# Reading a minibinder interface through its mutations

The surface covered here runs along exposed strand edges and over neighbouring helices and loops of an AraC effector-binding domain-containing protein from Bacteroidales. A 73-residue minibinder meets it with strands, loops and a helix. All structures and verdicts on binding are computed predictions, and none rests on an experiment.

Target sequence: MDKSVNYMEAWNKLGEYCQKHHIDYDCPDAEYINIYHDNPATTPAEACRTDVCIAAPIIELLQPEEDVNIITIYGGRFLVYRYQGPYENLAEVNAKVYGELLPASGEKVKLGGGVLEHCQMFERYLNDPETTAPEELLTEIWIPIE

Starting binder: LLHRLRFFSAEDATELPSKSKDPNLRLVRYTPKDDDGDDEAYLSASTVVGGGDDNGPAAAAAAAAEFRRSRRR

Predicted starting complex, target first:
Amino acid sequence: MDKSVNYMEAWNKLGEYCQKHHIDYDCPDAEYINIYHDNPATTPAEACRTDVCIAAPIIELLQPEEDVNIITIYGGRFLVYRYQGPYENLAEVNAKVYGELLPASGEKVKLGGGVLEHCQMFERYLNDPETTAPEELLTEIWIPIE
Amino acid sequence: LLHRLRFFSAEDATELPSKSKDPNLRLVRYTPKDDDGDDEAYLSASTVVGGGDDNGPAAAAAAAAEFRRSRRR
Repeated sequence: MDKSVNYMEAWNKLGEYCQKHHIDYDCPDAEYINIYHDNPATTPAEACRTDVCIAAPIIELLQPEEDVNIITIYGGRFLVYRYQGPYENLAEVNAKVYGELLPASGEKVKLGGGVLEHCQMFERYLNDPETTAPEELLTEIWIPIE
Repeated sequence: LLHRLRFFSAEDATELPSKSKDPNLRLVRYTPKDDDGDDEAYLSASTVVGGGDDNGPAAAAAAAAEFRRSRRR
């Protein structure tokens, strides 16, 4: 059954795991990703199941823990939308992608295809808000397609 | 029990032809590098999150940003 924690608690747990296992998420190649297991354009935020993820170089063998999973992103085709702007607009951006751009593309969503078996999409946060103005933030929405 | 895994890297994605007129929309093929062609999986360390937040995607992005900022303290 799903556990309900706020996003900051989840990130903090992930950070503790990374330090315990010597995963360097402060490197230039690290990725900050949210994986959505429910459609964020149509699912109320309080019901939306997500994983907060760090993708970073790992040189040691890892074991999952009760609060931390190891997630695979498999190869395949994706529809990718790059959004530039404040995070406050991301709900509208998701609605545009799912409601307008995806249907117009003619592509079909491949549930579980490129990621976990129930994943619908993931978002990548490409630049650092500490050094980037809100209007220059870059976010990519990745949707696995057939 | 223990597996060697590779991380997700957007460098492994190549753009595919698309009919879309939106310059921000791309179709890509993600082809993760495979050291030996076997059952290797790509790794993201994660935790399960849900409930409580007002603006799901905005709150999710803001939390990631705050986490990135706190690592510098």

Each trial mutates the working design, the best binder so far, and is compared with it. Mutations are always in the binder, and target residues are identified as such.

## Trial 1: A10K, G51H, R71A

Q: Loop residues A10 and G51 only graze the target, while helix residue R71 forms a salt bridge with target D26 and touches target Y25 and Y32. What happens when all three change?

A: Predicted binding stays level. K10 finds no steady partner, H51 rests on target E46, and A71 keeps only target Y25. The salt bridge may be dispensable, or its loss may be offset.

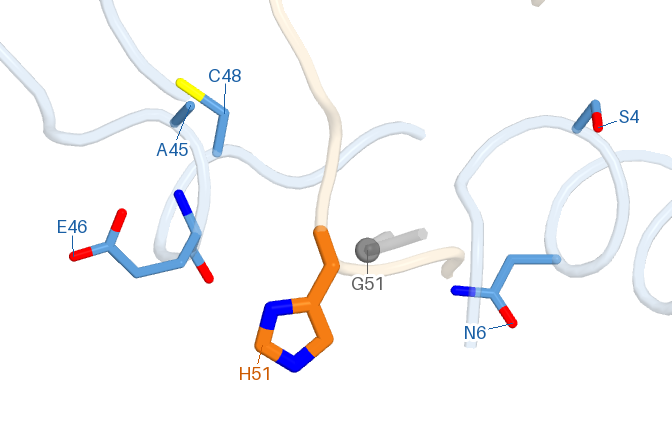
G51H near target A45, E46 and C48, with the old side chain gray, the new one orange and target residues blue. Here and below, any dashes link polar atoms that lie close in one sampled model; the text follows the consensus of the predictions, so the two can differ.

## Trial 2: S44I

Q: Strand residue S44 makes a backbone hydrogen bond with target I71. What does isoleucine do here?

A: It brings a predicted gain and joins the working design. I44 nestles among target L14, Y17, I23, L62 and I70, and its backbone now pairs with target I54. The strand appears to slide by one residue, probably burying the hydrophobic side chain in a matching pocket.

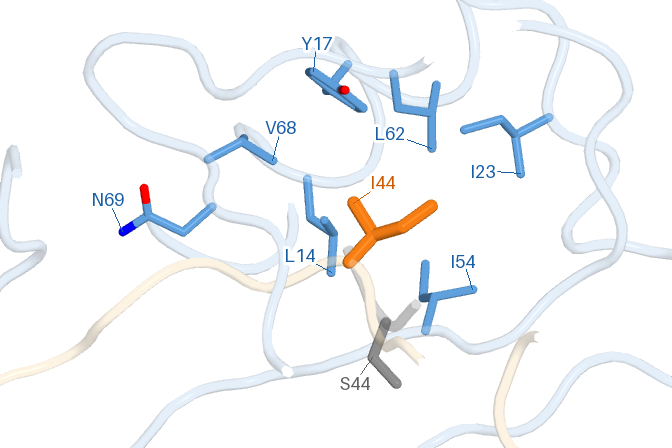
S44I with target L14, Y17, I23, I54 and L62.

## Trial 3: L2V

Q: L2, in the N-terminal loop, leans on target L61. Does a shorter side chain matter?

A: The prediction hardly moves. V2 merely brushes target I59, suggesting that leucine's contact contributes little.

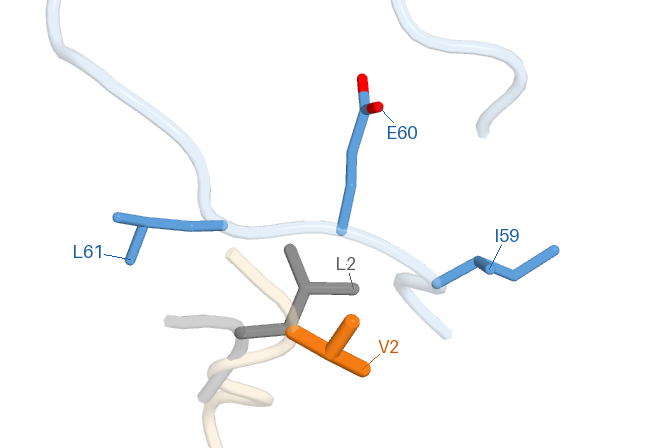
L2V near target I59, E60 and L61.

## Trial 4: D22W, D39L, S46Y

Q: In the loops, D22 skims target Y81 and L101, and D39 bonds to the target G75 backbone. Strand residue S46 contacts target A10, V52 and D67. How do larger side chains fare?

A: They are neutral by the score. W22 lies against target L101, L39 keeps the backbone bond, and Y46 reaches target K13 and V68 but loses the hydrogen bond to D67. More contact need not mean better predicted binding.

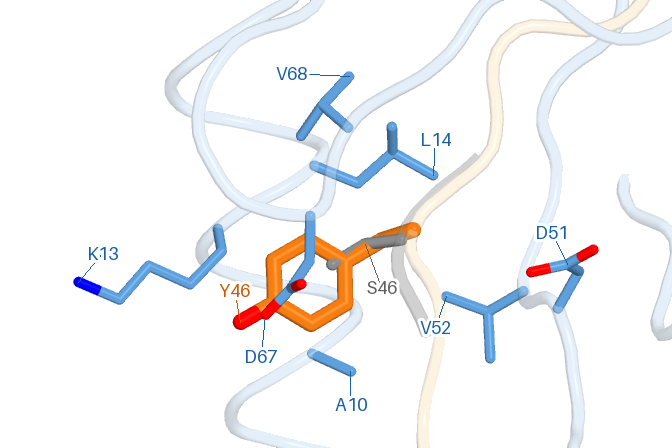
S46Y with target A10, K13, V52, D67 and V68.

## Trial 5: D53E

Q: Loop residue D53 has only slight contact with target A45. What about a longer acid?

A: No real change is predicted. E53 is just as loosely engaged, with the same charge and no new partner.

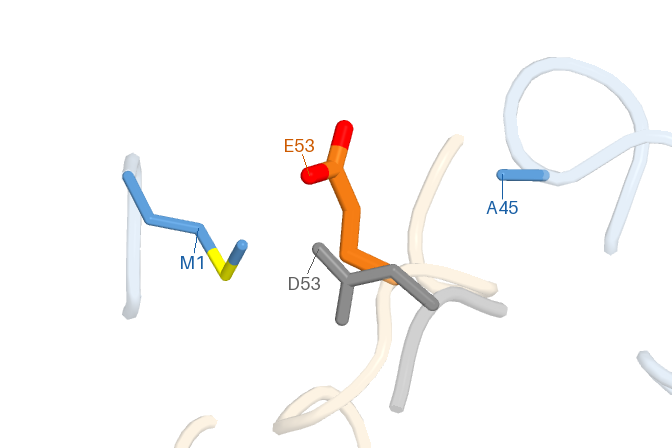
D53E near target M1 and A45.

## Trial 6: R69N

Q: R69, on the helix, rests against target E130. What follows from making it shorter and uncharged?

A: The two designs are about equal by the score. N69 nearly loses the contact, so this pairing probably carries little weight.

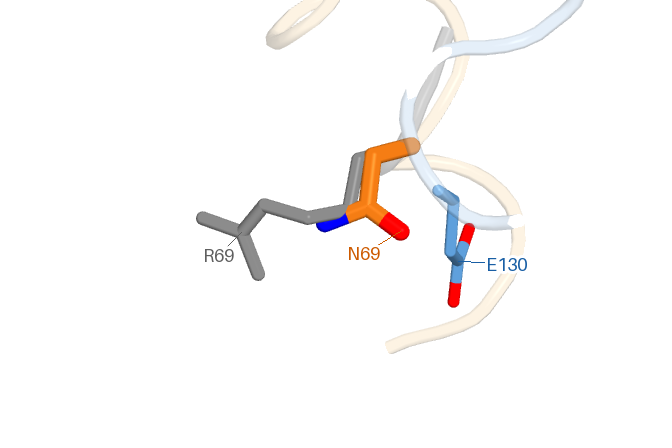
R69N beside target E130.

## Trial 7: L16Q

Q: Loop residue L16 lies against target R77. How does polar glutamine compare?

A: It is expected neither to help nor to hurt. Q16 has no lasting target contact, which suggests that this position is peripheral.

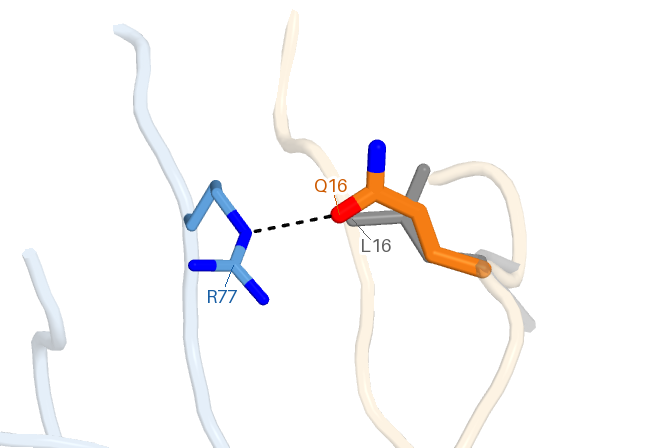
L16Q near target R77.

## Trial 8: E40R, P57V, A62E

Q: Strand residue E40 touches target T72 and Y74. On the helix, P57 meets target L90 and A91, and A62 grazes target Y87. What does this combination do?

A: It is predicted to improve binding, and all three mutations enter the working design. R40 keeps the same partners, V57 adds target Y36, and E62 settles against target Y87. Fuller packing around these tyrosines may explain the gain, but no single mutation can be credited.

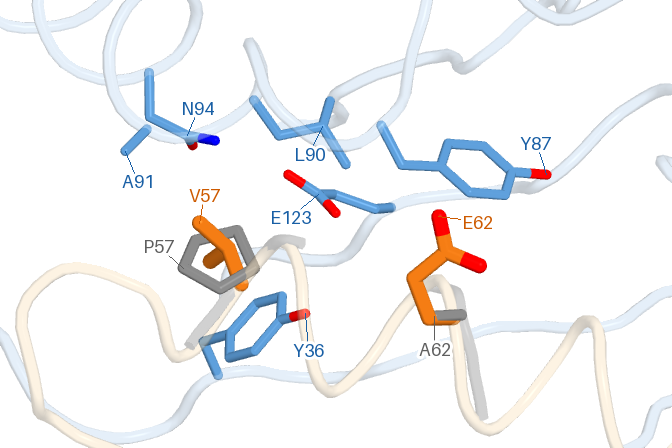
P57V and A62E with target Y36, Y87, L90 and A91.

## Trial 9: F7W, L27I, Y30W

Q: Loop residue F7 touches target A55 and A56. On a strand, L27 meets target L79 and E107, and Y30 meets target I73 and F78. What comes of these hydrophobic swaps?

A: The predicted result is a draw. W7 trades target A55 for I58, I27 adds target I145, and W30 spreads onto target Y74, G75 and W142. The original side chains may already cover these patches adequately.

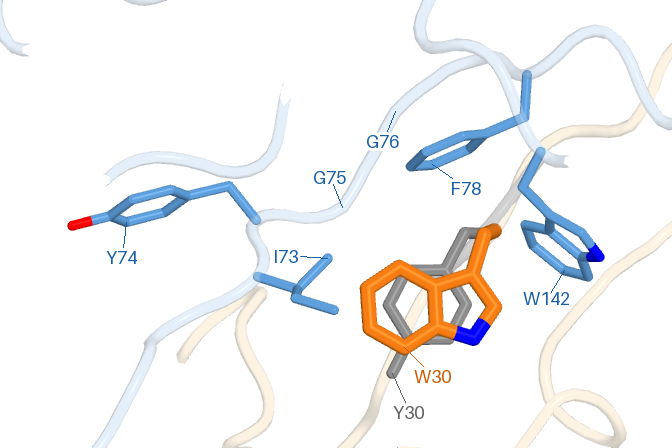
Y30W with target I73, Y74, G75, F78 and W142.

## Trial 10: L2I, F67L, R69Q

Q: L2 now touches target I59, and R69 target E130. Helix residue F67 sits among target W11, G15, Y25 and Y32. How does this set fare?

A: It is inferior by the score. I2 disengages, Q69 keeps its partner, and L67 loses target G15 while picking up I54. Earlier mutations at 2 and 69 were tolerated, so the missing aromatic ring is the likeliest cause, though it is not tested alone.

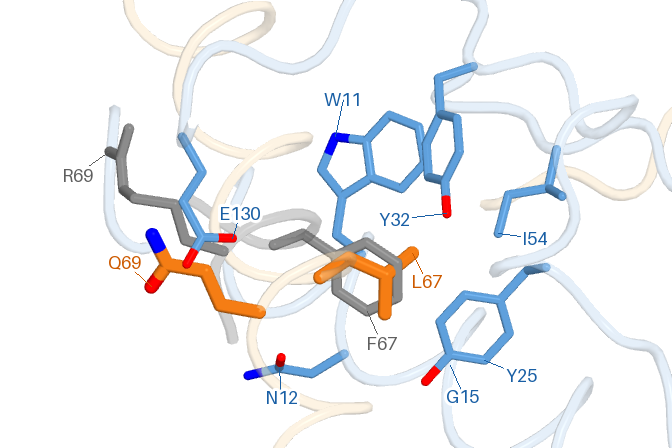
F67L and R69Q with target W11, G15, Y25, Y32 and E130.

## Trial 11: F8Q, V48F, R68N

Q: Loop residue F8 is surrounded by target E31, I33, I73, F122, R124 and W142. Strand residue V48 touches target N6 and Y7, and helix residue R68 hydrogen-bonds to the backbone of target Y125 and N127. What is the combined effect?

A: A large predicted loss follows. F48 keeps valine's contacts, but Q8 leaves the largely hydrophobic pocket and N68 drops the hydrogen bonds, perhaps for lack of reach. Either loss could be responsible.

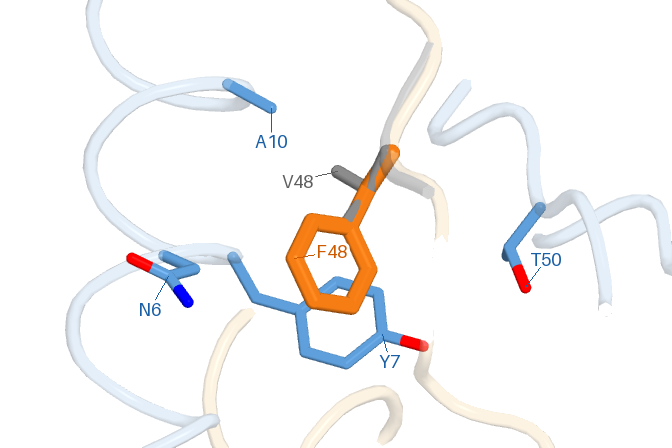
V48F with target N6, Y7, A10 and T50.

## Trial 12: F7W

Q: F7 rests on target A55 and A56. What does tryptophan do on its own?

A: Predicted binding is essentially unchanged. W7 lies over target A56, P57 and I58, so this patch seems to accept either ring.

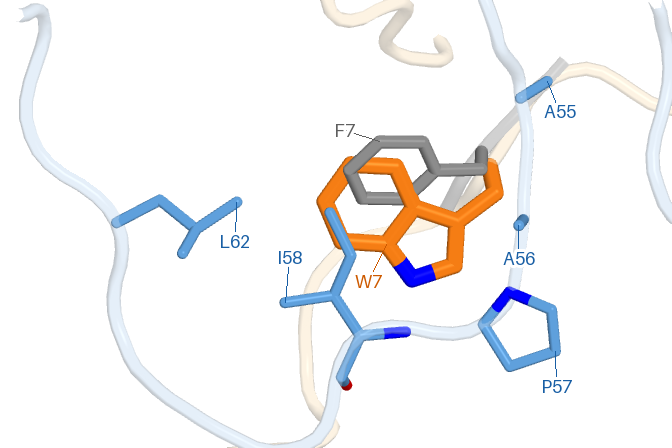
F7W with target A55, A56, P57 and I58.

## Trial 13: D39N, G56L, F67I

Q: D39 bonds to the target G75 backbone, helix residue G56 skims target Y7, and F67 lies among target W11, G15, Y25 and Y32. Where do these mutations lead?

A: Together they are expected to hurt. N39 keeps the bond and L56 meets target K3 and Y7, but I67 retains only target W11. Branched isoleucine plausibly fills this aromatic site poorly, although the other mutations may contribute.

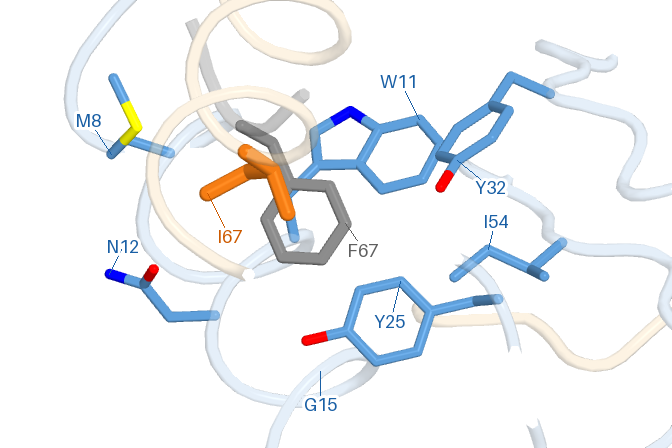
F67I with target W11, G15, Y25 and Y32.

## Trial 14: I44S

Q: I44 contacts target Y17, I23, I58, L62 and I70. With the later mutations in place, what does restoring serine do?

A: It is predicted to impair binding severely. S44 lies by target D51 and I71 and pairs with the target N69 backbone, so the strand has shifted again. This single mutation supports the idea that isoleucine anchors the strand's alignment.

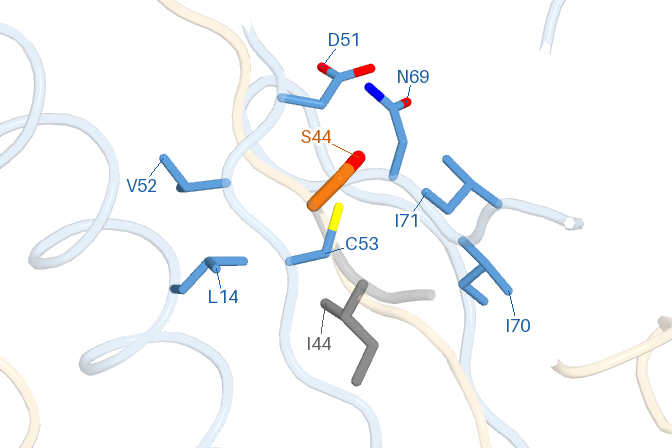
I44S with target D51, N69, I70 and I71.

## Trial 15: L2A, A41W, T47N

Q: L2 touches target I59. Along a strand, A41 pairs with the target I73 backbone and T47 hydrogen-bonds to target D51. How do the replacements compare?

A: The result is a predicted loss. A2 lets go, W41 adds packing against target I73 and Y74, and N47 adds bonds around target T50 and D51. Elsewhere, binder F7, A10 and Y30 lose contacts. Bulky tryptophan might displace them, but the cause remains unclear.

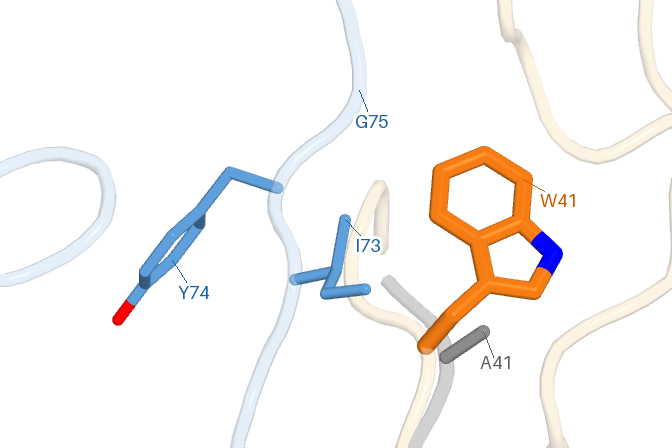
A41W with target I73, Y74 and G75.

## Trial 16: P32L, G50V, F67G

Q: In the loops, P32 brushes target I73 and G75, and G50 pairs with the target C48 backbone. F67 occupies its site by target W11 and Y25. What happens when they change together?

A: The variant is far inferior by the score. L32 has no steady contact, V50 exchanges the backbone bond for contact with target Y7, and G67 scarcely reaches its neighbours. Glycine probably empties the site and loosens the helix, while the loop mutations may add to the cost.

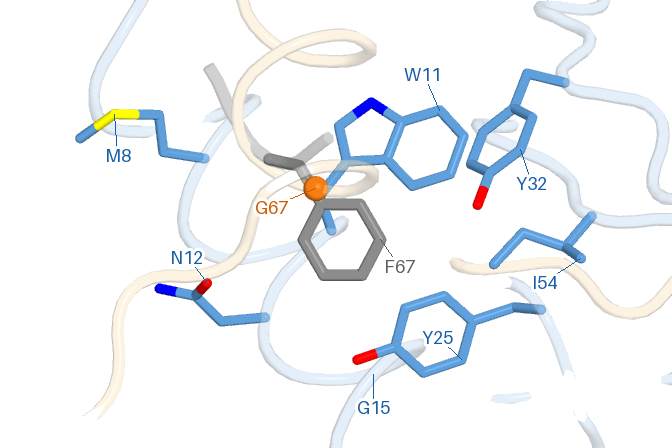
F67G with target W11, G15, Y25 and Y32.

## Trial 17: A63S, E66R, R69I

Q: Helix residues A63, E66 and R69 touch target Y7, M8 and E130, respectively. Does their chemistry matter?

A: Neither a gain nor a loss is predicted. All keep their partners, S63 adds a hydrogen bond to target W11, and I69 reaches target P129. These positions seem permissive, even to a charge reversal.

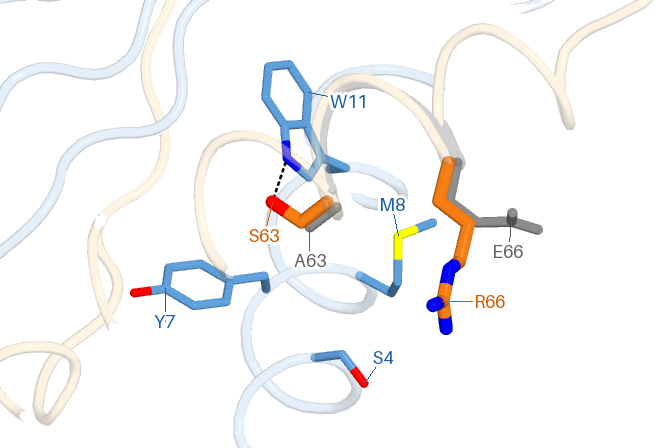
A63S and E66R with target Y7, M8 and W11.

## Trial 18: L16W, N24Q, Y30F

Q: L16 now only grazes target R77. Loop residue N24 touches target Y81 and pairs with the target R82 backbone, while Y30 meets target I73 and F78. What is the verdict on this trio?

A: It is expected to hurt binding. W16 finds no steady partner, yet Q24 adds hydrogen bonds and F30 adds target W142. Binder F7, A10 and I44 each lose a contact, but the contacts give no clear explanation.

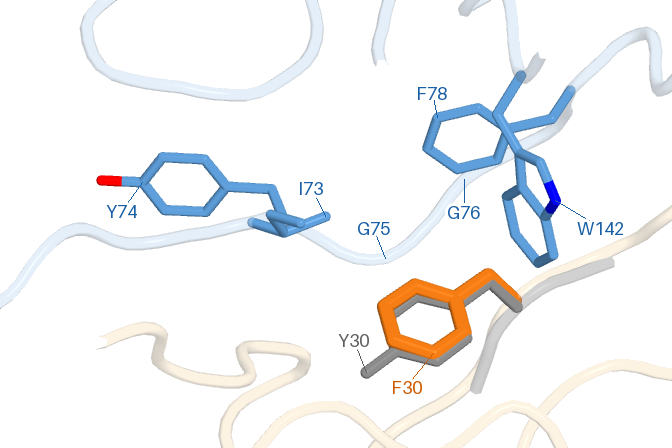
Y30F with target I73, G76, F78 and W142.

## Trial 19: V57Y

Q: V57 sits against target Y36, L90 and A91. What does an aromatic ring do there?

A: The prediction holds steady. Y57 keeps those partners and adds target N94, so the site appears to have room for bulk without rewarding it.

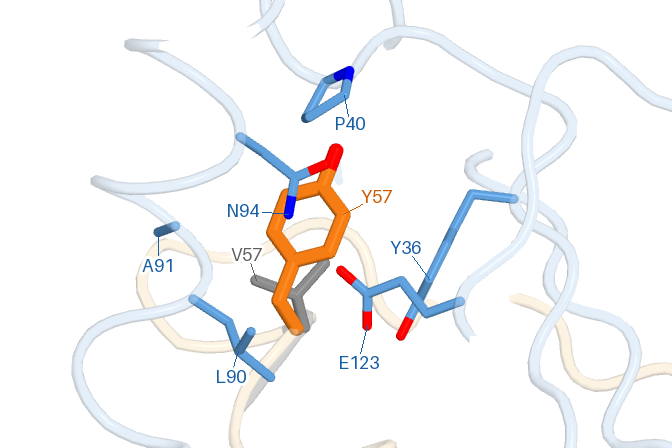
V57Y with target Y36, L90, A91 and N94.

## The resulting design

The best design carries E40R, S44I, P57V and A62E. It is far superior to the start by the score, and its interface is predicted with confidence.

Final binder: LLHRLRFFSAEDATELPSKSKDPNLRLVRYTPKDDDGDDRAYLIASTVVGGGDDNGVAAAAEAAAEFRRSRRR

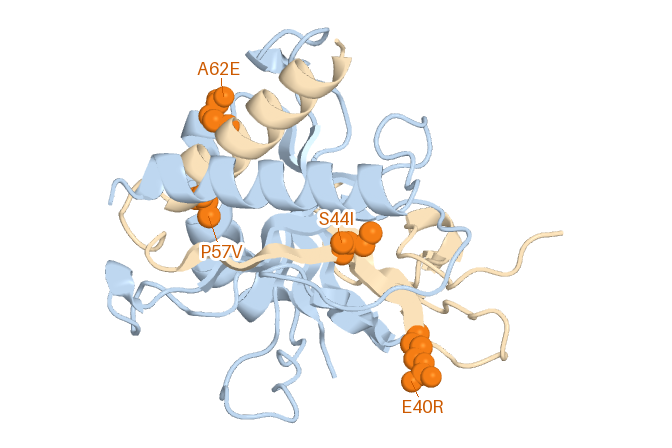
The final complex, with the target pale blue, the binder pale orange and side chains that differ from the start as orange spheres.

## What this target wants

The predictions favor binder strands that pair with the target's strand edges, held by a hydrophobic side chain at 44. Isoleucine there, beside target Y17, I23, L62 and I70, is the best-supported choice.

Evidence from combined mutations also favors phenylalanine at 67, against target W11, Y25 and Y32. It supports keeping F8 in the pocket by target F122 and W142, and R68 within reach of the target Y125 and N127 backbone. R40, V57 and E62 are favored as a group, with tyrosine an equal option at 57.

Binder positions 7, 53, 63, 66 and 69 tolerate the substitutions tried. The predictions argue against serine at 44, smaller nonaromatic residues at 67, and replacing F8 and R68 together with shorter or more polar side chains. They give no reason to add bulk simply to make more contacts.